A phenylalanine set in a surface loop is the most distinctive feature of this site. Large aromatic side chains are strongly nonpolar, and here one has charged neighbours on the helices beside it. The target is NusG from a Bacillota bacterium, a transcription factor that associates with RNA polymerase. The binder is a 70-residue helical miniprotein. Everything reported below, structures and binding alike, is the output of a model, and nothing has been measured.

Target sequence: MWAANNVGSWHALFVATGHEERIKRALDKHFDDQLKFIIPKRELKERKAGKWHLVKRYLFPGYILLKGKVTVETYYRLKQIPVLARLLKNEDGPLEIEKNEIEVIKKLIGNEDGHIGISTAYKINDRVKIISGPLAGLEGYIQSVDKKHGRAKVSLRFLGEPRTVQLGIDIVDKVNVF

Starting binder sequence: QIMSLAQMLKAIKSKGSEDSIEDFRKALAEFLESHDHDGDDDEEDSEDDEAFDEYMDEFFKYVDKLRKKQ

Predicted complex (target, then binder):
Amino acid sequence: MWAANNVGSWHALFVATGHEERIKRALDKHFDDQLKFIIPKRELKERKAGKWHLVKRYLFPGYILLKGKVTVETYYRLKQIPVLARLLKNEDGPLEIEKNEIEVIKKLIGNEDGHIGISTAYKINDRVKIISGPLAGLEGYIQSVDKKHGRAKVSLRFLGEPRTVQLGIDIVDKVNVF
Amino acid sequence: QIMSLAQMLKAIKSKGSEDSIEDFRKALAEFLESHDHDGDDDEEDSEDDEAFDEYMDEFFKYVDKLRKKQ
């Protein structure tokens, strides 16, 4: 049964790319505050005109994460939104995220805002040691690091599929760790 | 070539008391499908956001009214 045993569960809502923010705004307004709608974003440094800028990019374009109990009434109301009701020809509403997938995602986002901050690390030969930030304790998920652009390629699973995402990382010299 | 959501909302409101959830859903689906572009942000997007918010307000009023009838 849809509503059974999903207190505290996480679901993914597919929305049309380009409409994530306006749909989230409507969801926040029209659903009970015991439901949390989150657009996960990764913070990155980009250099423009010789200056560094902090920008935010979607972690999973086209998806809004839902945390909370999805009752029959909540499911009915979500299903009426046409984009959310068109998940792969099936009758299911929001897609429940597997527990092993969401545990990693939760460690990355850390808070209700859904923003994955930039991690700080130092590099010893070909290895990266995380000093602070969301990648602390998740070093095994890092495939590679691009120090020049401040990017770490991270392996995730989302809705049963492998995904590689680029997260912000700041590589410092080991001598400067203190 | 495709009606804005504000134009669609106005047209639906002018139809009188025979509005159905399917009319609201179709207009919303058409808007969401037509807004597939390169992601540039301009002033027209701001007007669409205000119309979208108003549309969703009316949309959920109608959805909730239908739920009560059952």

The phenylalanine is the target's F31. Around it lie H30, R77 and I81, with a nonpolar loop stretch, P82, V83 and L84, further along. Basic residues R22, R25 and K29 line a neighbouring helix. The binder meets this surface with its helices 2 and 3. Both chains have an R25 and an F31, so the owner is always stated where confusion is possible.

## Step 1: D57L

The binder's D57, on helix 3, forms a salt bridge with the target's K29 and also hydrogen-bonds to H30 and lies against it. The mutation replaces this acid with a nonpolar leucine.

When D57L is introduced, the predicted complex with the target is tighter, and D57L becomes the current lead. L57 keeps only the contact with H30. Elsewhere, the binder's R25 gains a second hydrogen bond to Q80, and L28 moves from P82 to V83 and L84, while A29 loses P82 and F52 loses I23. Leucine may simply suit the surface of H30 better than a charged group does, though the contacts at this position do not fully explain the gain.

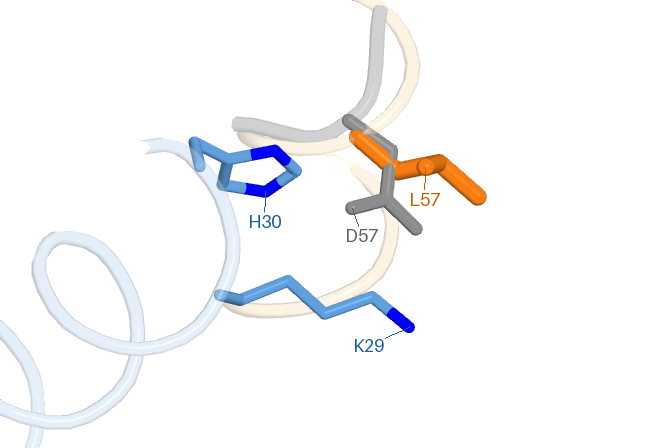
Close-up of D57L beside the target's K29 and H30, with the old side chain in gray, the new one in orange and the target's residues in blue. Throughout, dashed lines are the polar contacts of just the one model drawn; the text counts only contacts that most of the models share.

## Step 2: R25Q

The binder's R25, on helix 2, makes two hydrogen bonds to the target's Q80, one of them to its backbone. Glutamine is shorter and uncharged, but can still hydrogen-bond.

Entry for R25Q: relative to the current lead, predicted binding is essentially unchanged, so the lead stays as it was. Q25 keeps the hydrogen bond to the backbone of Q80 and now touches P82. The likely reason is that the retained hydrogen bond does not need a positive charge.

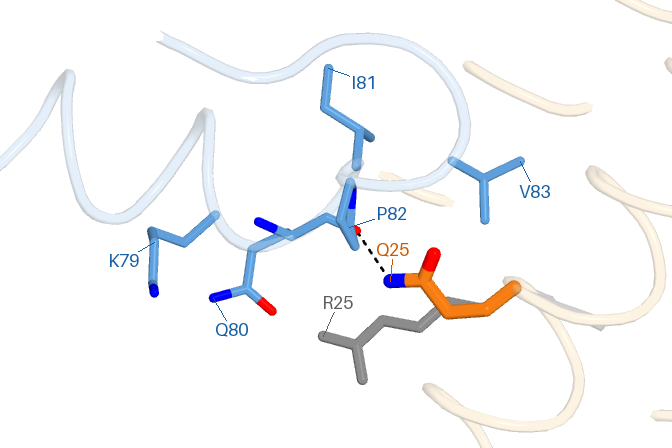
Close-up of R25Q with the target's K79, Q80, I81, P82 and V83.

## Step 3: M56N

M56, on the binder's helix 3, sits against the target's A26 and L84, two nonpolar side chains. Asparagine is smaller and polar.

As a variant of the current lead, M56N is predicted to be a far weaker binder, and it is not kept. The model can no longer place the complex with confidence, so there are no new contacts to read. A polar amide probably makes a poor partner for alanine and leucine.

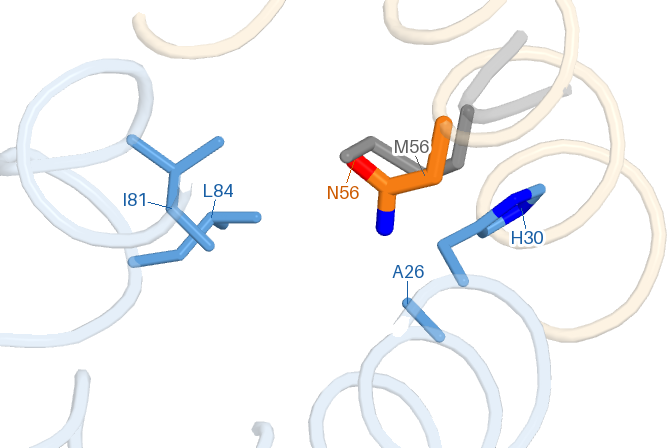
Close-up of M56N, laid onto the earlier design's pose, with the target's A26, H30, I81 and L84.

## Step 4: L32F

L32, on the binder's helix 2, nestles against the target's H19, V83 and L84. Phenylalanine is also nonpolar, but larger.

With L32F tried, binding to the target holds about steady, per the model, and the current lead remains. F32 keeps all three partners and adds A16 and I23. Nearby, A29 reaches V83, the binder's F31 reaches H19, and the backbone of H35 hydrogen-bonds to H19. Against that, L57 loses H30 and F59 loses Q80. The losses may offset the gains, leaving one nonpolar group about as good as the other.

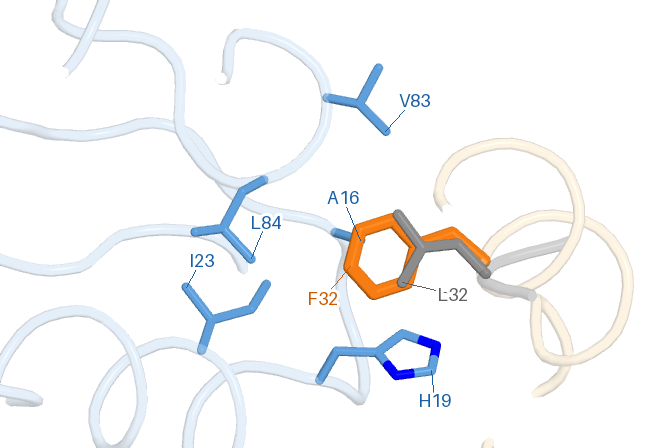
Close-up of L32F with the target's A16, H19, I23, V83 and L84.

## Step 5: F60H

F60, on the binder's helix 3, is the residue that meets the target's F31, and it also touches H30, R77 and I81. Histidine keeps an aromatic ring, but a smaller and more polar one.

By the model's reckoning, the F60H variant is a far weaker binder than the current lead, which is retained. No reliable arrangement of the complex emerges. The added polarity is a plausible cause, since it would sit among nonpolar neighbours such as F31 and I81.

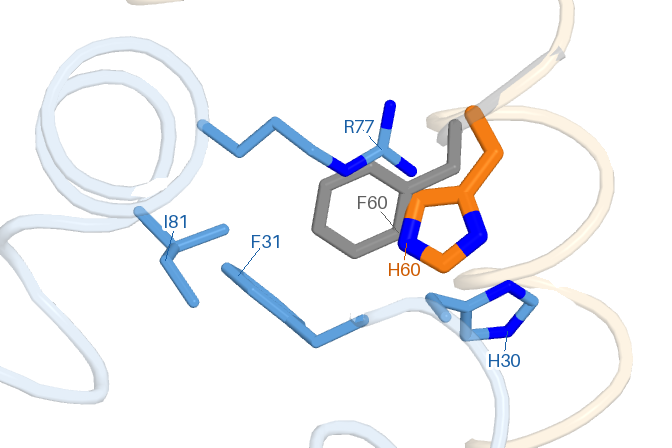
Close-up of F60H, laid onto the earlier design's pose, with the target's H30, F31, R77 and I81.

## Step 6: L28E, F60V and V63I

Three mutations arrive together. L28, on the binder's helix 2, rests on the target's V83 and L84. On helix 3, F60 covers H30, F31, R77 and I81, and V63 touches Q80. The changes bring in a charge at 28, a smaller side chain at 60 and a slightly larger one at 63.

When L28E, F60V and V63I are introduced, the predicted complex with the target is far weaker, and the current lead stands. The model offers no dependable pose. A charge facing V83 and L84 and a smaller group facing F31 could each do harm, but this step cannot separate them.

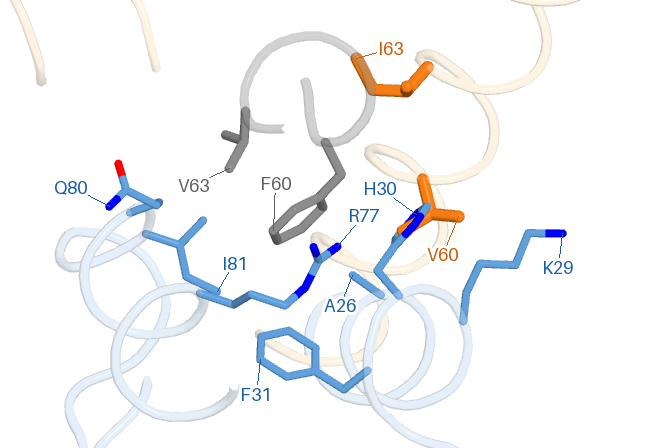
Close-up of F60V and V63I, laid onto the earlier design's pose, with the target's A26, K29, H30, F31, R77, Q80 and I81.

## Step 7: H35N

H35 lies on the binder's helix 2 and makes only slight contact with the target's H19. Asparagine is smaller and still polar.

Entry for H35N: relative to the current lead, predicted binding persists about unchanged, and the lead is not replaced. N35 grazes H19 just as H35 does. With so little contact at stake, the side chain here probably has little influence.

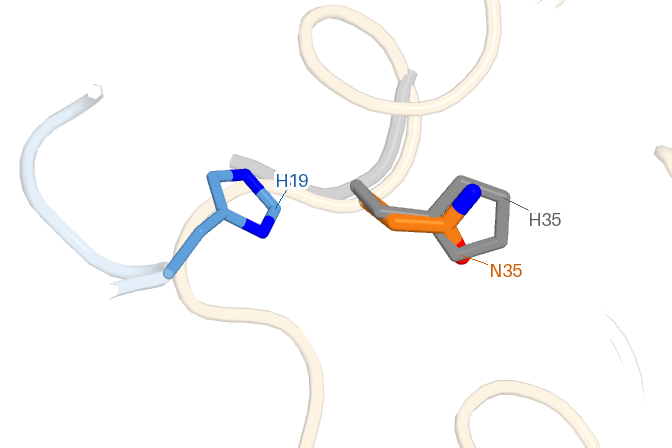
Close-up of H35N with the target's H19.

## Step 8: R25Y, F31R and H35Q

All three positions are on the binder's helix 2. R25 makes its two hydrogen bonds to the target's Q80, F31 lies against the target's R22, and H35 skims H19. The mutations give tyrosine, arginine and glutamine in turn.

As a variant of the current lead, the triple mutant is predicted to be a far weaker binder, and it is set aside. Its contacts cannot be read with any confidence. One suspect is R31, whose positive charge would face the positive charge of the target's R22, but no variant tests it alone.

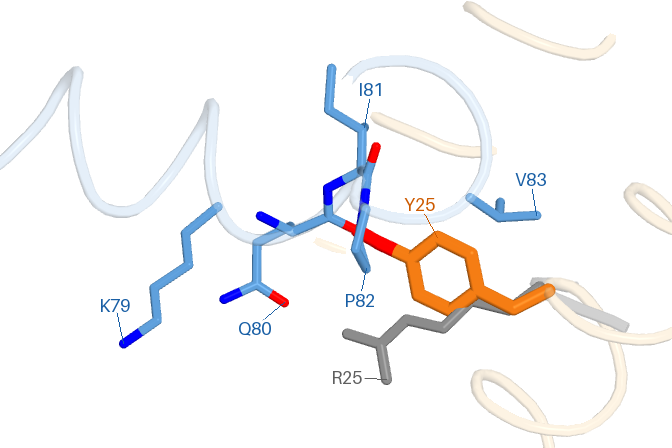
Close-up of R25Y with the target's K79, Q80, I81, P82 and V83.

## Step 9: L28F, F60H and V63I

L28 again faces the target's V83 and L84, F60 faces H30, F31, R77 and I81, and V63 faces Q80. This time position 28 stays nonpolar and grows larger, while 60 takes the histidine of step 5.

With L28F, F60H and V63I tried together, binding to the target drops sharply, per the model, and the current lead holds. Again no trustworthy pose results. F60H alone gives a similarly large loss, so it is enough to account for this one; the effects of L28F and V63I stay hidden.

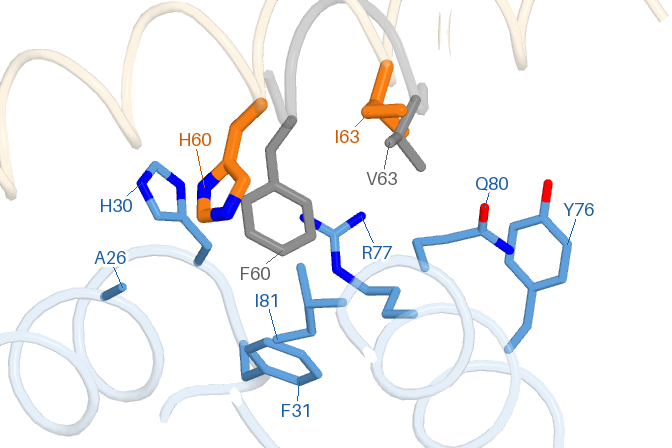
Close-up of F60H and V63I, laid onto the earlier design's pose, with the target's A26, H30, F31, Y76, R77, Q80 and I81.

## Step 10: L28M, L32W and D48Q

L28 touches the target's V83 and L84, and L32 touches H19, V83 and L84, both from helix 2. D48, on helix 3, only just reaches R22. Methionine and tryptophan keep the first two positions largely nonpolar, while glutamine removes a negative charge.

By the model's reckoning, this variant is a far weaker binder than the current lead, which stays in place. Here the contacts can be read. M28 meets P82 and L84, W32 meets A16, H19 and L84, and Q48 still only brushes R22. Both 28 and 32 have lost V83. The binder's R25 gives up its hydrogen bond to the backbone of Q80 and touches P82, and the binder's F31 leaves R22. These shifts look modest beside so large a predicted loss, and they do not single out one mutation.

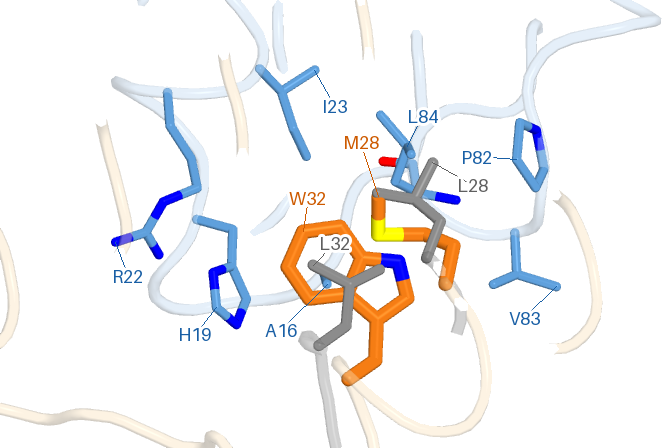
Close-up of L32W and L28M with the target's A16, H19, R22, I23, P82, V83 and L84.

## Step 11: R25S, F60Q and V63H

The binder's R25 hydrogen-bonds to the target's Q80, F60 covers H30, F31, R77 and I81, and V63 rests on Q80. All three replacements are polar, and serine is much shorter than arginine.

When R25S, F60Q and V63H are introduced, the predicted complex with the target is far weaker, and the current lead is unchanged. The model finds no convincing pose. Polar glutamine in place of F60 is a likely contributor, though the three changes are not separated.

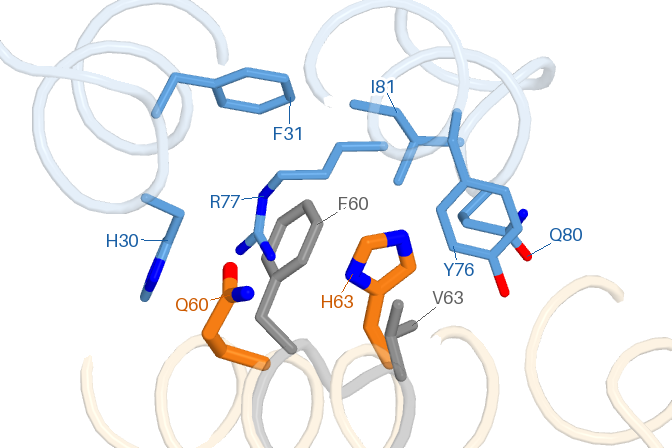
Close-up of F60Q and V63H, laid onto the earlier design's pose, with the target's H30, F31, Y76, R77, Q80 and I81.

## Step 12: L28F, D49I and F52N

L28 sits on the target's V83 and L84. On helix 3, D49 forms salt bridges with the target's R22 and R25, and F52 lies against R22 and L84. The mutations enlarge 28, remove the charge at 49 and make 52 small and polar.

Entry for L28F, D49I and F52N: relative to the current lead, predicted binding deteriorates badly, and the lead survives. No contacts can be assigned with confidence. Isoleucine cannot form salt bridges with the two arginines, which may be part of the cause, but F52N could matter as much.

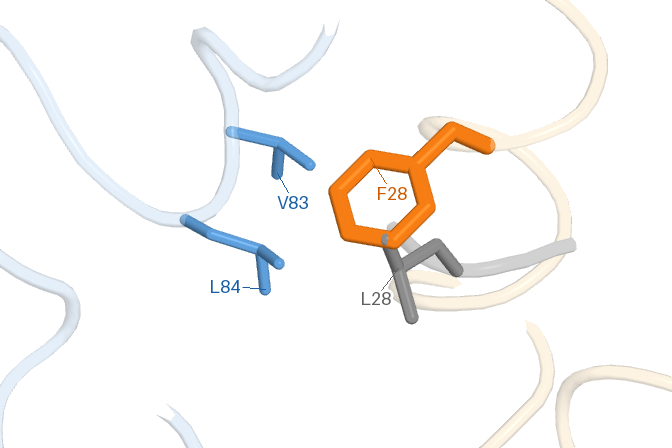
Close-up of L28F, laid onto the earlier design's pose, with the target's V83 and L84.

## Step 13: H35T

Position 35 returns alone, with H35 still making only slight contact with the target's H19. Threonine is smaller and lacks the ring.

As a variant of the current lead, H35T is predicted to be about as effective a binder, so nothing is carried forward. T35 sits somewhat more firmly against H19. That small extra contact apparently adds little, in keeping with the result for asparagine.

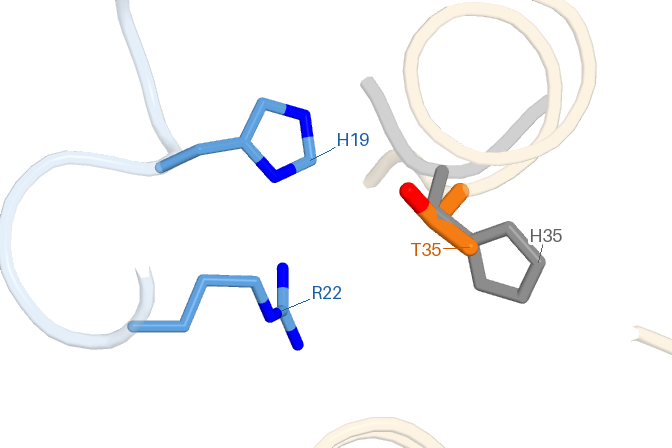
Close-up of H35T with the target's H19 and R22.

## Step 14: F60V

F60 covers the target's H30, F31, R77 and I81. Valine now stands there alone, nonpolar like phenylalanine but much smaller and without a ring.

With F60V tried, binding to the target drops sharply, per the model, and the current lead stays. The complex is not placed reliably. Being nonpolar is evidently not enough here, and the missing bulk is the likely reason. This single mutation would also be enough to explain the loss in step 6.

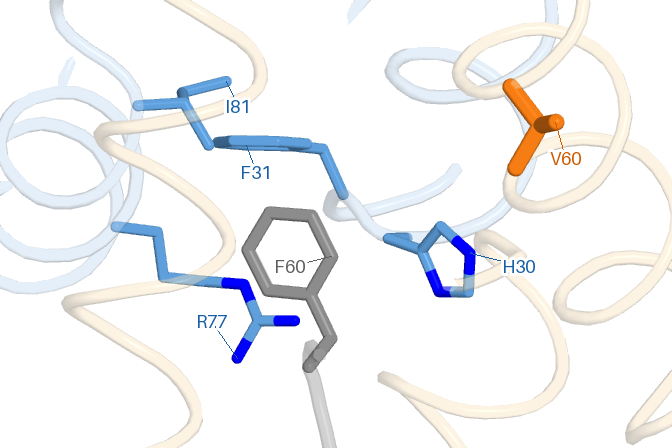
Close-up of F60V, laid onto the earlier design's pose, with the target's H30, F31, R77 and I81.

## Step 15: F60S, D64W and R67N

These positions all lie on the binder's helix 3. F60 covers H30, F31, R77 and I81; D64 forms a salt bridge with the target's R77; R67 forms one with E73 and lies against Y76. The mutations put a small polar residue at 60 and remove both charges.

By the model's reckoning, this variant is a far weaker binder than the current lead, which is kept. No pose can be trusted. Serine offers neither the size nor the nonpolar surface of phenylalanine, and losing two salt bridges may add to the damage, in proportions that remain unknown.

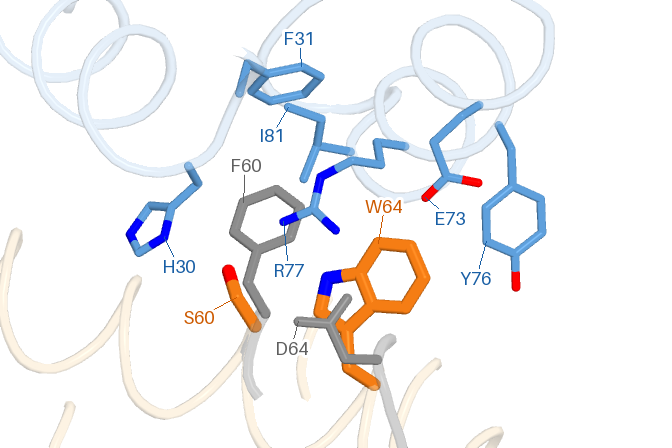
Close-up of F60S and D64W, laid onto the earlier design's pose, with the target's H30, F31, E73, Y76, R77 and I81.

## Step 16: F60D

Position 60 is tested alone once more, against the same H30, F31, R77 and I81 of the target. Aspartate is small and negatively charged, with the target's basic R77 nearby.

When F60D is introduced, the predicted complex with the target is far weaker, and the current lead remains. The model settles on no confident arrangement. Any attraction to R77 evidently does not make up for placing a charge beside F31 and I81.

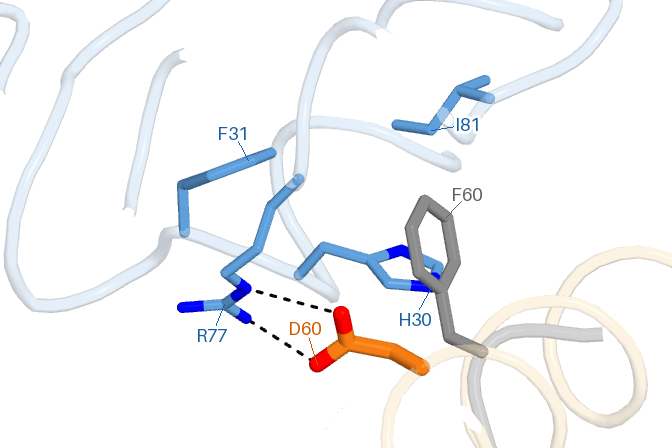
Close-up of F60D with the target's H30, F31, R77 and I81.

## Step 17: R25Q, F31W and D49E

The binder's R25 hydrogen-bonds to the target's Q80, its F31 lies against the target's R22, and its D49 forms salt bridges with the target's R22 and R25. Each replacement keeps something of the original: glutamine can hydrogen-bond, tryptophan is aromatic, and glutamate is acidic.

Entry for R25Q, F31W and D49E: relative to the current lead, predicted binding improves, and the triple mutant becomes the current lead. Q25 keeps the hydrogen bond to the backbone of Q80, W31 stays on R22, and E49 holds both salt bridges. R25Q alone makes little difference in step 2, so the gain probably involves F31W, D49E or the combination. The contacts, which are nearly the same as before, do not say which.

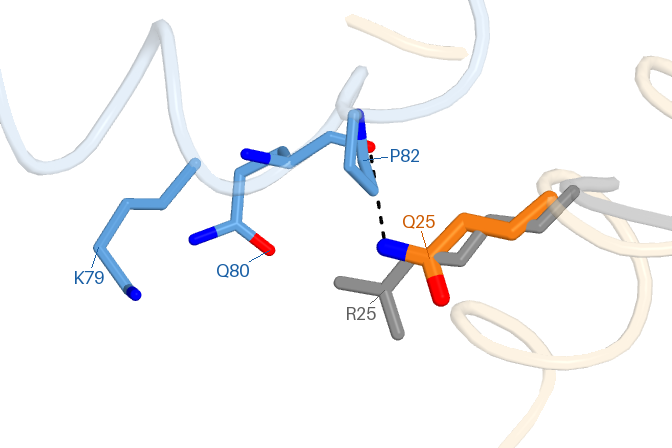
Close-up of R25Q with the target's K79, Q80 and P82.

## The best design

The best design overall is the one from step 17. It carries D57L, R25Q, F31W and D49E, and it is predicted to bind far better than the starting design.

Final binder sequence: QIMSLAQMLKAIKSKGSEDSIEDFQKALAEWLESHDHDGDDDEEDSEDEEAFDEYMLEFFKYVDKLRKKQ

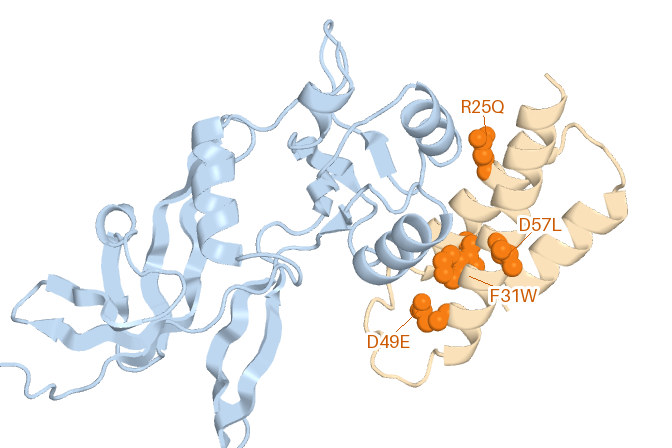
The whole final complex, with the target in pale blue, the binder in pale orange and the side chains that differ from the start shown as orange spheres.

## What this target wants from a binder

The predictions favor, above all, a phenylalanine at binder position 60, set against the target's H30, F31, R77 and I81. Histidine, valine and aspartate each fail there alone, and glutamine and serine fail in company, so the position seems to need both bulk and a nonpolar surface. Position 56 also favors a nonpolar side chain, methionine, against A26 and L84; asparagine is to be avoided.

At position 57, leucine against H30 is preferred to aspartate, even at the cost of a salt bridge. At 32, leucine and phenylalanine serve about equally well beside H19, V83 and L84. Leucine at 28 meets the same loop, but its replacements were tried only in combinations, so its own importance is unproven.

The target's basic residues suit acidic partners. E49 pairs with R22 and R25, D53 with R25, and D64 with R77. Removing the charge at 49 or 64 coincides with large predicted losses, though always alongside other changes. An aromatic residue at 31 accompanies R22 in both leads, and arginine there is a doubtful choice.

Position 25 needs no positive charge, since glutamine keeps the hydrogen bond to the backbone of Q80. Position 35 tolerates asparagine or threonine, which leaves it free to serve other needs of the design.